Mutating an antibody Fv against CutA

The surface this antibody covers on CutA, a divalent-cation tolerance protein from Alphaproteobacteria, runs from helices across loops to a stretch of beta strands. It is rich in glutamate and lysine, with aromatic and aliphatic side chains exposed among the charges.

Target: MIKDKFCFVYVTVENFEQAELIAELAIKDKLVACANIFPESHSMFEWKGEVKLEKETVLLLKTLVNKYDLLEKLIIKNHVYETPCILKIDVSKGHKDFLKWVETSVSLSD

Starting Fv: VH: EVQLVQSGAEVKKPGESLKISCKGSGYDFTKYYISWVRQMPGKGLEWMGFIYLKIGRINYAPSFQGQVTISADKSISTAYLQWSSLKASDTAMYYCARRGTQAPERGFDSWGQGTLVTVSS VL: DIQMTQSPSSLSASVGDRVTITCRASQSVLTNLAWYQQKPGKAPKLLIYAASTLQSGVPSRFSGSGSGTDFTLTISSLQPEDFATYYCQQYDSSRLTFGQGTKVEIK

Computed backbone of the complex, before any changes:
């Protein structure tokens, strides 16, 4: 099933530069096929009884499920947060030519 | 107890080199930004730059880029601020301070005692 | 870089007075703002982070408010140990900046 093979990995980081670093390393190591970097999102949450508004960059990585464990280790190693948001999102359906490209892109080449 | 202990006061002449230190204890030194902050006599606080040891990142404020070098030695939990050639205008108090990396706790929650640098002919 | 402008630059007040200091950012910093207290010859001390969250060990007479560009530090009843210089500081950008400071003096 496609959900057993393909996934997104959703990551939030402090800024665009950190997203670029993680994305570049993950692509070079063949752990992800590509990355989308959304340079500014507002993160809203409760802290000590008050709503806080912070700024983050969203990093969305496209890869295979079997790359997740190594990818998570790479992200943690290069992440500045103590408790980083790293979430795997299964892909239940996708365009077959794009999914083939994802698979090819993370294959080790000679 | 979280502590940042800085090297002692320095009296120098223009053109001399200098390296001052900031040693952290009571926490994982690699998991915080360490910044240097200048305070000229009778003036306010100026952020100079930071180092983040976990990934080796260094960032400088524009006015300090190329004027100082920030570095660290992980093995002894120590950050450094270094001049290759001091000027009289470098006379100031220099603080190191740590900053959390994750919202919302990102203020400078621990400061060194300061290192007074005096540069005079 | 994000410029932080404090008002007033100095003020005189008596013990028991309510003191208000303002800080304006040149662009929105959301809630990424801290306040510090500095006494002569001492390192600064963090009072408030995330615009309004009191740092552990700081007396409850200190409070912060605001978001975006306009921020306020309030001391509800000034004590003798509160005569100091106060700084705001934004950490929204990776290039951190401080306000110029507000000196609170005994009247």
């Amino acid at each position: 099933m496609i959900k057993d093979k393909f996934c997104f990995v959703y990551v939030t980081v402090e800024n665009f530069e950190q997203a670029e670093l993680i994305a570049e390393l993950a692509i070079k190591d063949k752990l992800v096929a590509c990355a989308n970097i959304f340079p500014e999102s507002h993160s809203m949450f409760e802290w000590k009884g008050e709503v806080k508004l912070e700024k983050e960059t969203v990093l969305l990585l496209k890869t295979l499920v079997n790359k997740y464990d190594l990818l998570e280790k790479l992200i943690i190693k290069n992440h500045v947060y103590e408790t980083p948001c790293i979430l795997k999102i299964d892909v239940s359906k996708g365009h077959k030519d794009f999914l083939k490209w994802v698979e090819t892109s993370v294959s080790l080449s000679d | 107890e979280v502590q940042l202990v800085q090297s002692g006061a320095e009296v120098k002449k223009p053109g001399e080199s200098l390296k001052i230190s900031c040693k952290g204890s009571g926490y994982d030194f690699t998991k915080y930004y360490i910044s240097w902050v200048r305070q000229m006599p009778g003036k306010g606080l100026e952020w100079m730059g930071f180092i983040y040891l976990k990934i080796g990142r260094i960032n400088y404020a524009p006015s300090f880029q190329g004027q100082v070098t920030i570095s660290a030695d992980k093995s002894i939990s120590t950050a450094y601020l270094q001049w290759s050639s001091l000027k009289a205008s470098d006379t100031a108090m220099y603080y190191c301070a740590r900053r959390g990396t994750q919202a919302p706790e990102r203020g400078f929650d621990s400061w060194g005692q300061g290192t007074l640098v005096t540069v005079s002919s | 870089d994000i410029q932080m402008t404090q008002s007033p630059s100095s003020l005189s007040a008596s013990v028991g007075d309510r003191v208000t200091i303002t800080c304006r950012a040149s662009q929105s910093v959301l809630t990424n703002l801290a306040w510090y207290q500095q006494k002569p010859g001492k390192a600064p001390k963090l009072l408030i982070y995330a615009a309004s969250t009191l740092q552990s060990g700081v007396p409850s007479r200190f409070s912060g408010s605001g978001s975006g560009t306009d921020f306020t530090l309030t001391i509800s009843s000034l004590q003798p140990e509160d005569f100091a210089t106060y700084y705001c500081q934004q950490y929204d950008s990776s290039r951190l900046t401080f306000g110029q400071g507000t000196k609170v003096e005994i009247k």

Every structure and every effect on binding here is computed, not measured. Binder residues carry HC or LC for heavy or light chain, while unprefixed residues belong to CutA. Numbering is sequential along each chain and follows no antibody scheme.

The first candidate is HC R57Y/HC E105D/LC D92F. In the starting design, HC R57 makes a salt bridge with E17, HC E105 lies against W47, and LC D92 pairs with K55. Given these mutations, the binder is predicted to bind far worse. It has no reliable placement on the target, so there are no new contacts to read. Losing the salt bridges may matter, but no single mutation can be blamed.

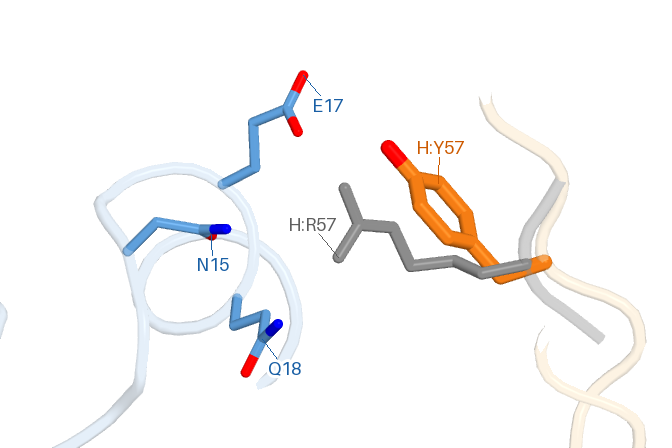
HC R57Y laid onto the earlier pose, with the old side chain gray, the new one orange, and target residues N15, E17 and Q18 blue. In every panel, a dashed line is a polar contact in that particular model; the text follows the consensus of the predictions, so the two can differ.

HC Q102M changes a CDR-H3 glutamine that rests on Y81 and hydrogen-bonds to the backbone of E82 and T83. Predicted association is strongly disfavored relative to the running best, still the starting design, and the pose is uncertain. Methionine cannot replace the amide's hydrogen bonds, which may anchor this version of the loop.

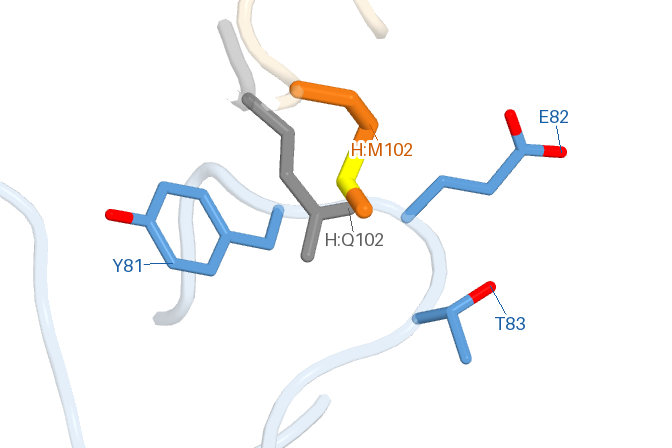
HC Q102M beside Y81, E82 and T83.

HC R57S/HC Q102E/LC D92L replaces that same glutamine along with the salt-bridge partners of E17 and K55. With these mutations, the modelled hold on the target loosens greatly, and no dependable pose emerges. A carboxylate near E82 could be repelled, though that cannot be separated from the removal of the charge pairs.

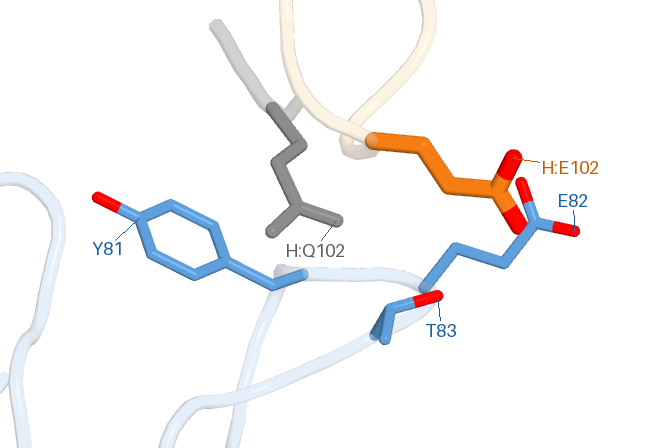
HC Q102E laid onto the earlier pose, near Y81, E82 and T83.

HC Y52F removes the hydroxyl from a CDR-H2 tyrosine that sits against V80 and hydrogen-bonds to its backbone. Introducing it raises predicted affinity, and this becomes the running best. The phenylalanine keeps the V80 contact without the hydrogen bond. Perhaps the ring does the useful work, and the hydroxyl's bond does not repay the cost of taking it out of water.

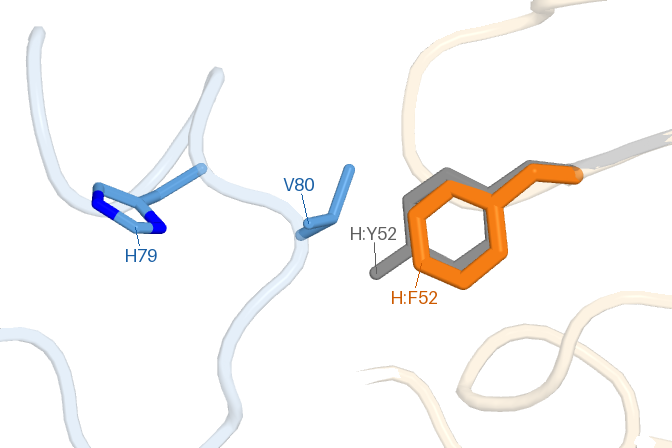
HC Y52F beside H79 and V80.

Next is HC K54L/HC I55L/LC T31S. HC K54 hydrogen-bonds to the backbone of I76 and H79 and leans on K77, HC I55 touches N78, and LC T31 bonds to the L53 backbone. So mutated, the binder is expected to bind much worse, and it cannot be placed with confidence. I suspect the loss of the lysine, since an amine suits the carbonyls at a helix end and leucine offers them nothing, but the mutations come together.

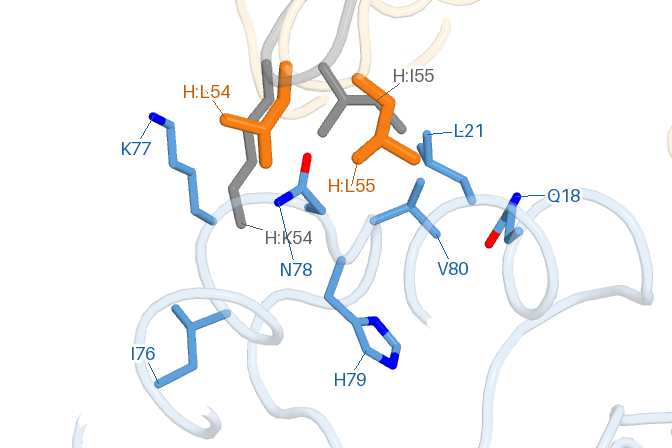
HC K54L/HC I55L laid onto the earlier pose, with Q18, L21 and I76 through V80.

HC Y33K replaces a CDR-H1 tyrosine that lies against E14 and hydrogen-bonds to both E14 and Q18. For this candidate, computed association is disfavored relative to the running best. The lysine forms a salt bridge with E14, but HC R99 loses its own, the Q18 bond goes, and HC E105 ends up close to the like charges of E14 and E54. The new charge pair seems merely to displace an existing one, at the price of the tyrosine's contacts.

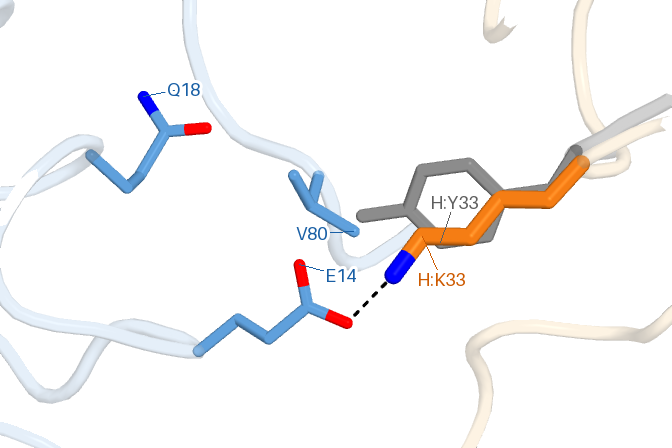
HC Y33K with E14, Q18 and V80.

HC A103R/HC E105H/LC N32S faces the strands. HC A103 touches F45 and E54, HC E105 rests on W47, and LC N32 only grazes L53, E54 and K55. With these mutations the predicted hold tightens, and all are carried forward. HC R103 keeps the F45 contact and reaches E56 for a salt bridge, while HC H105 lies on E54, bonds to it through its own backbone, and hydrogen-bonds to Y81. HC Q102 lets go of Y81 and T83, and HC R106 loses its bridge to E54. Adding a cation and removing an anion plausibly suits this acidic patch, although the gain belongs to the set.

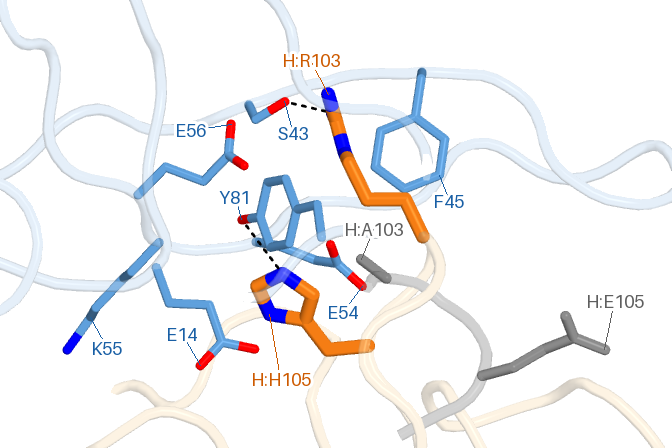
HC A103R/HC E105H among F45, E54, E56 and Y81.

In HC T101M/HC Q102K/LC S52E, the outgoing threonine touches V80 and bonds to its backbone, the glutamine now just brushes E82, and the serine hydrogen-bonds to E50 and K52. Introducing the set leaves predicted affinity about where it was, so it is not kept. HC M101 spreads over E14, V80 and Y81 and HC K102 lies along E82, but the old hydrogen bonds are gone and LC E52 sits near the like-charged E50. Gains and losses may cancel.

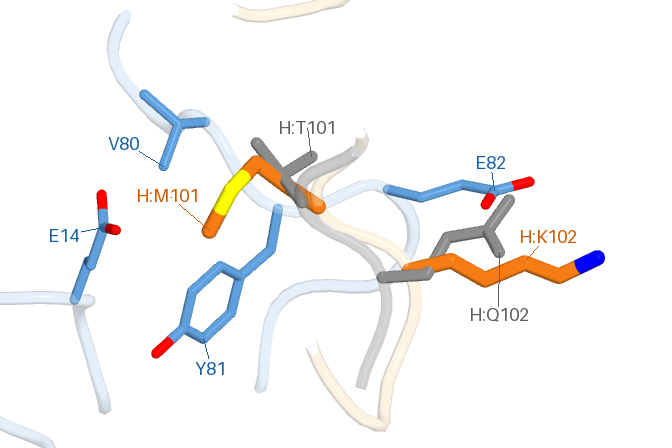
HC T101M/HC Q102K with E14, V80, Y81 and E82.

HC R57Y now comes alone, at an arginine that in the running best hardly reaches E17. Given this mutation, the binder is predicted to bind better, and the change is kept. The tyrosine hydrogen-bonds to N15 and settles against Q18, apparently fitting the helix better than a loosely engaged charge. The first candidate's loss therefore probably reflects its other mutations or its different background.

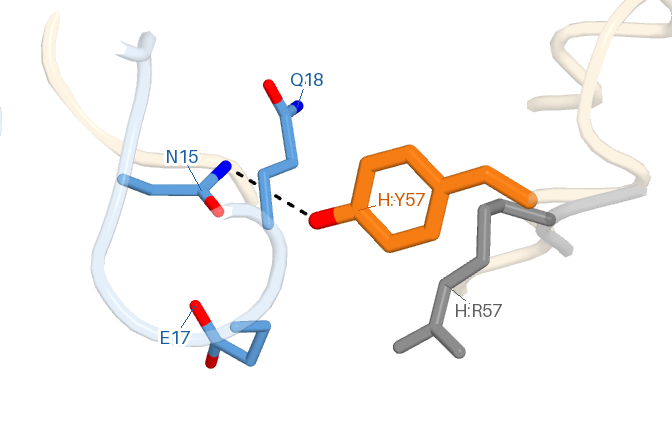
HC R57Y beside N15, E17 and Q18.

The next candidate is HC I55L/LC S32Y/LC T53S. HC I55 contacts N78 and V80, LC S32 skims L53 and E54, and LC T53 touches W47 while bonding to K52. Its modelled association is less favorable than that of the running best. HC L55 shifts to E17, Q18 and L21, and HC Y57 loses its packing against Q18. LC S53 keeps the K52 bond but leaves W47. LC Y32 does engage E54 and K55, yet this seems not to make up for the fit of the beta-branched side chains.

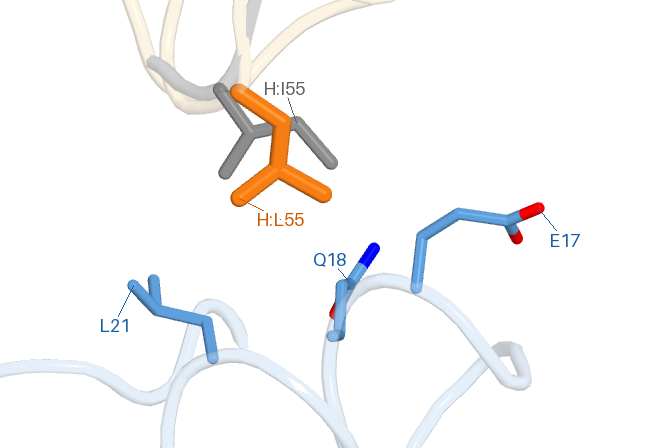
HC I55L near E17, Q18 and L21, with the old binder laid onto the new pose.

LC S93N alters a CDR-L3 serine with no persistent target contact. The computed hold is essentially unchanged, and the running best stands. The asparagine finds no partner either, which probably explains the indifference.

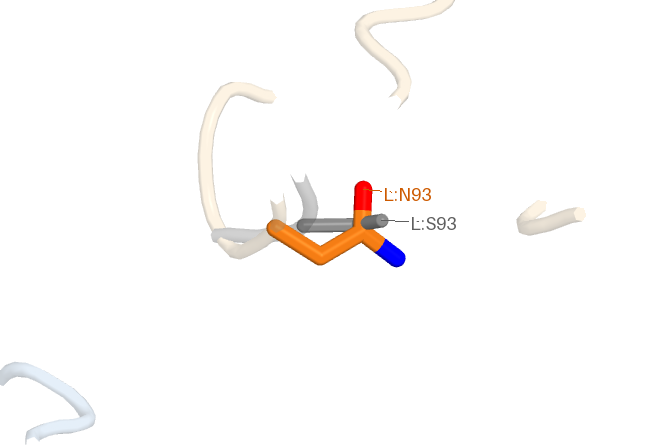
LC S93N, with no target residue close enough to draw.

HC D28K reverses a charge in CDR-H1, at a residue that has no regular contact with CutA. The mutation keeps predicted affinity about the same and is not retained. The lysine also stays off the target, suggesting that positive charge does little without a partner in reach.

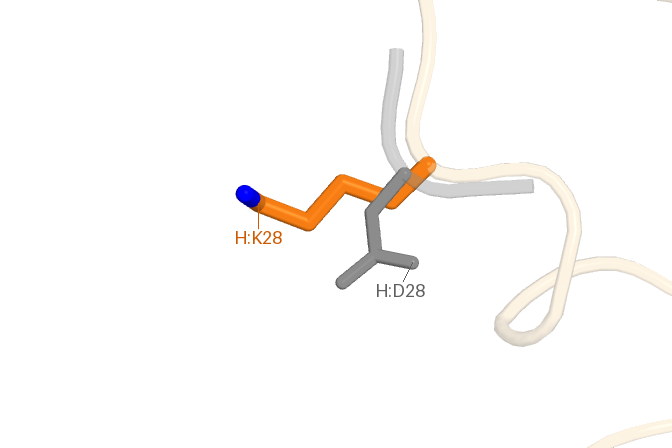
HC D28K, with no target residue near enough to show.

HC I34Q/HC D109N/LC Y91F changes residues in CDR-H1, CDR-H3 and CDR-L3, none in lasting contact with the target. With this set the binder is predicted to bind better, and it becomes the running best. The new side chains make no lasting contact either, but HC R103 gains hydrogen bonds to Y81 and the K55 backbone, and HC R106 comes to rest on W47, while HC H105 gives up packing against E14 and Y81. The effect may be an indirect reshaping of the loops; the contacts do not say which mutation is responsible.

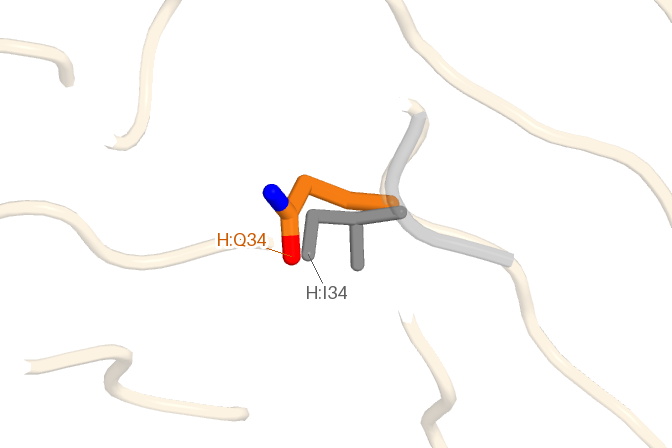
HC I34Q, with no target residue within drawing range.

HC Y33W/HC R103K/LC L30Y acts directly on the interface. HC Y33 bonds to E14 and Q18; HC R103 now pairs with E54 and also contacts K55, E56 and Y81; LC L30 nestles against H42 and L53 through K55. Predicted association is heavily disfavored relative to the running best. HC K103 bridges to E54 and E56, and LC Y30 bonds to E40 and H42, but HC W33 abandons E14 and Q18 for V80, and HC Y57 loses its bonds to N15 and E17. Disruption on the helical side may outweigh the new contacts.

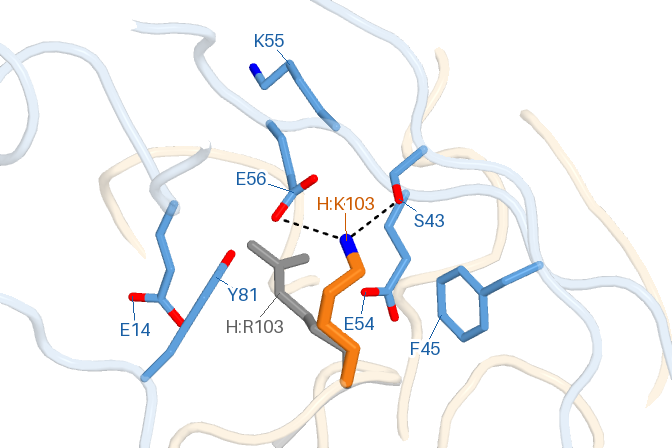
HC R103K among S43, F45, E54, E56 and Y81.

HC R103A by itself trims away the arginine that engages E54, K55, E56 and Y81. The modelled hold loosens, so the arginine stays. Alanine merely touches F45 and E54, and HC H105 loses its backbone bond to E54, although HC Q102 regains Y81 and T83. This isolates a contribution from the arginine, most likely through its charge and long hydrogen-bonding reach.

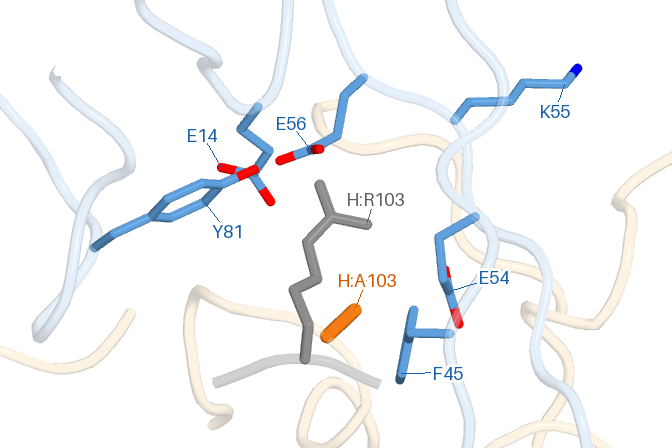
HC R103A with F45, E54, K55, E56 and Y81.

HC F52Y/HC R103Q/LC S52D changes the ring on V80, the same arginine, and the serine bonded to E50 and K52. Introducing these lowers predicted affinity sharply. HC Y52 recovers its bond to the V80 backbone, HC Q103 keeps the K55 backbone bond but forms no salt bridge, and LC D52 pairs with K52 while crowding the negative E50. The single mutations at HC 52 and HC 103 suggest that both heavy-chain changes cost something, and repulsion may add to it.

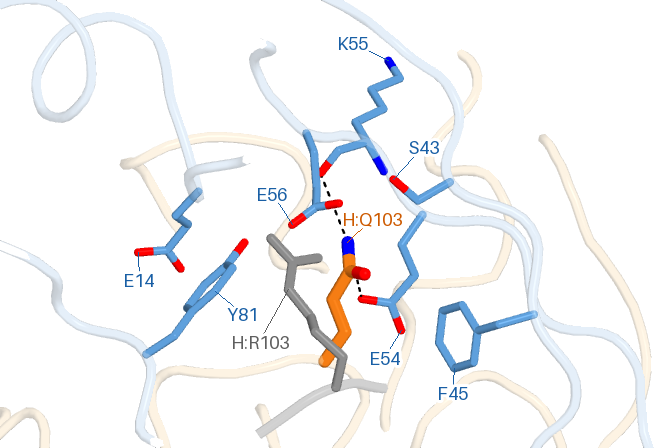
HC R103Q beside F45, E54, K55 and E56.

LC S32G removes a side chain in only glancing contact with L53 and E54. Given this mutation, the binder is expected to bind no differently, and the serine is retained. Glycine still just brushes L53, so the hydroxyl appears to contribute little.

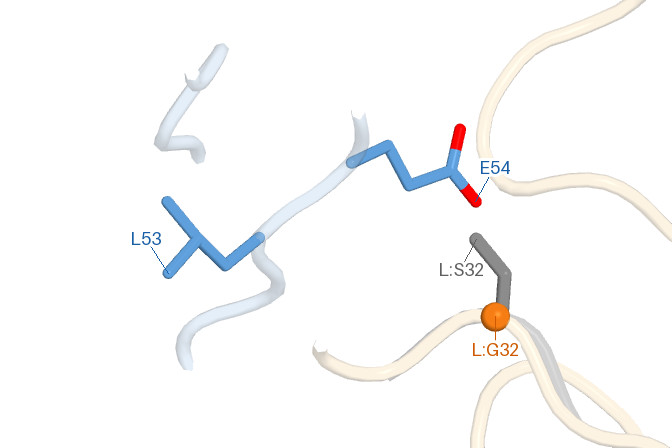
LC S32G near L53 and E54.

The best design overall carries HC I34Q/Y52F/R57Y/A103R/E105H/D109N and LC N32S/Y91F. It is predicted to bind far better than the starting Fv, with a confidently modelled interface.

Final Fv: VH: EVQLVQSGAEVKKPGESLKISCKGSGYDFTKYYQSWVRQMPGKGLEWMGFIFLKIGYINYAPSFQGQVTISADKSISTAYLQWSSLKASDTAMYYCARRGTQRPHRGFNSWGQGTLVTVSS VL: DIQMTQSPSSLSASVGDRVTITCRASQSVLTSLAWYQQKPGKAPKLLIYAASTLQSGVPSRFSGSGSGTDFTLTISSLQPEDFATYYCQQFDSSRLTFGQGTKVEIK

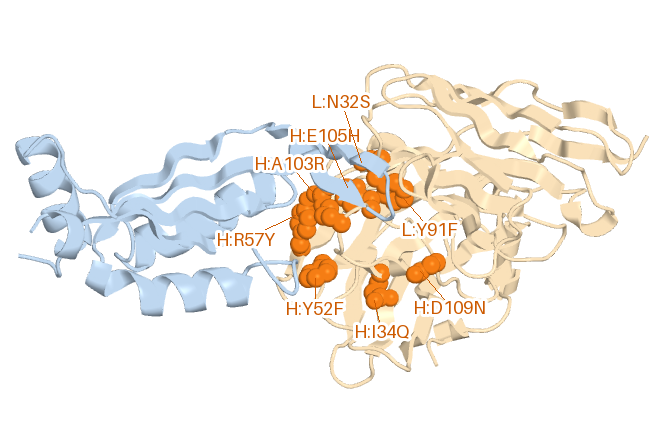
The whole final complex, with CutA pale blue, the binder pale orange, and side chains that differ from the start as orange spheres.

On the acidic strand of CutA, the predictions favor a long, positive hydrogen-bond donor at HC 103, where arginine reaches E54, K55 and Y81. Beside it, HC P104 covers F45 and W47, and histidine in place of glutamate at HC 105 is favored as part of a set. Across the helices and loops they favor aromatics: phenylalanine at HC 52 against V80, tyrosine at HC 57 along N15, E17 and Q18, and tyrosine at HC 33 bonding to E14 and Q18.

Other positions are supported less directly, having changed only in groups. The best model keeps a lysine at HC 54 for the I76 and H79 backbone, beta-branched residues at HC 55, HC 101 and LC 53 for V80 and W47, and LC L30 and LC T31 along L53. A small neutral hydroxyl at LC 52 serves both E50 and K52, and LC D92 pairs with K55.

The predictions argue against trading the HC 33 tyrosine for a redundant salt bridge or cutting back the HC 103 arginine, and more tentatively against placing carboxylates beside E50 or E82. They give no reward for the positive charge added out of reach at HC 28, yet they do favor one set of non-contacting mutations, possibly because it changes how CDR-H3 meets the target.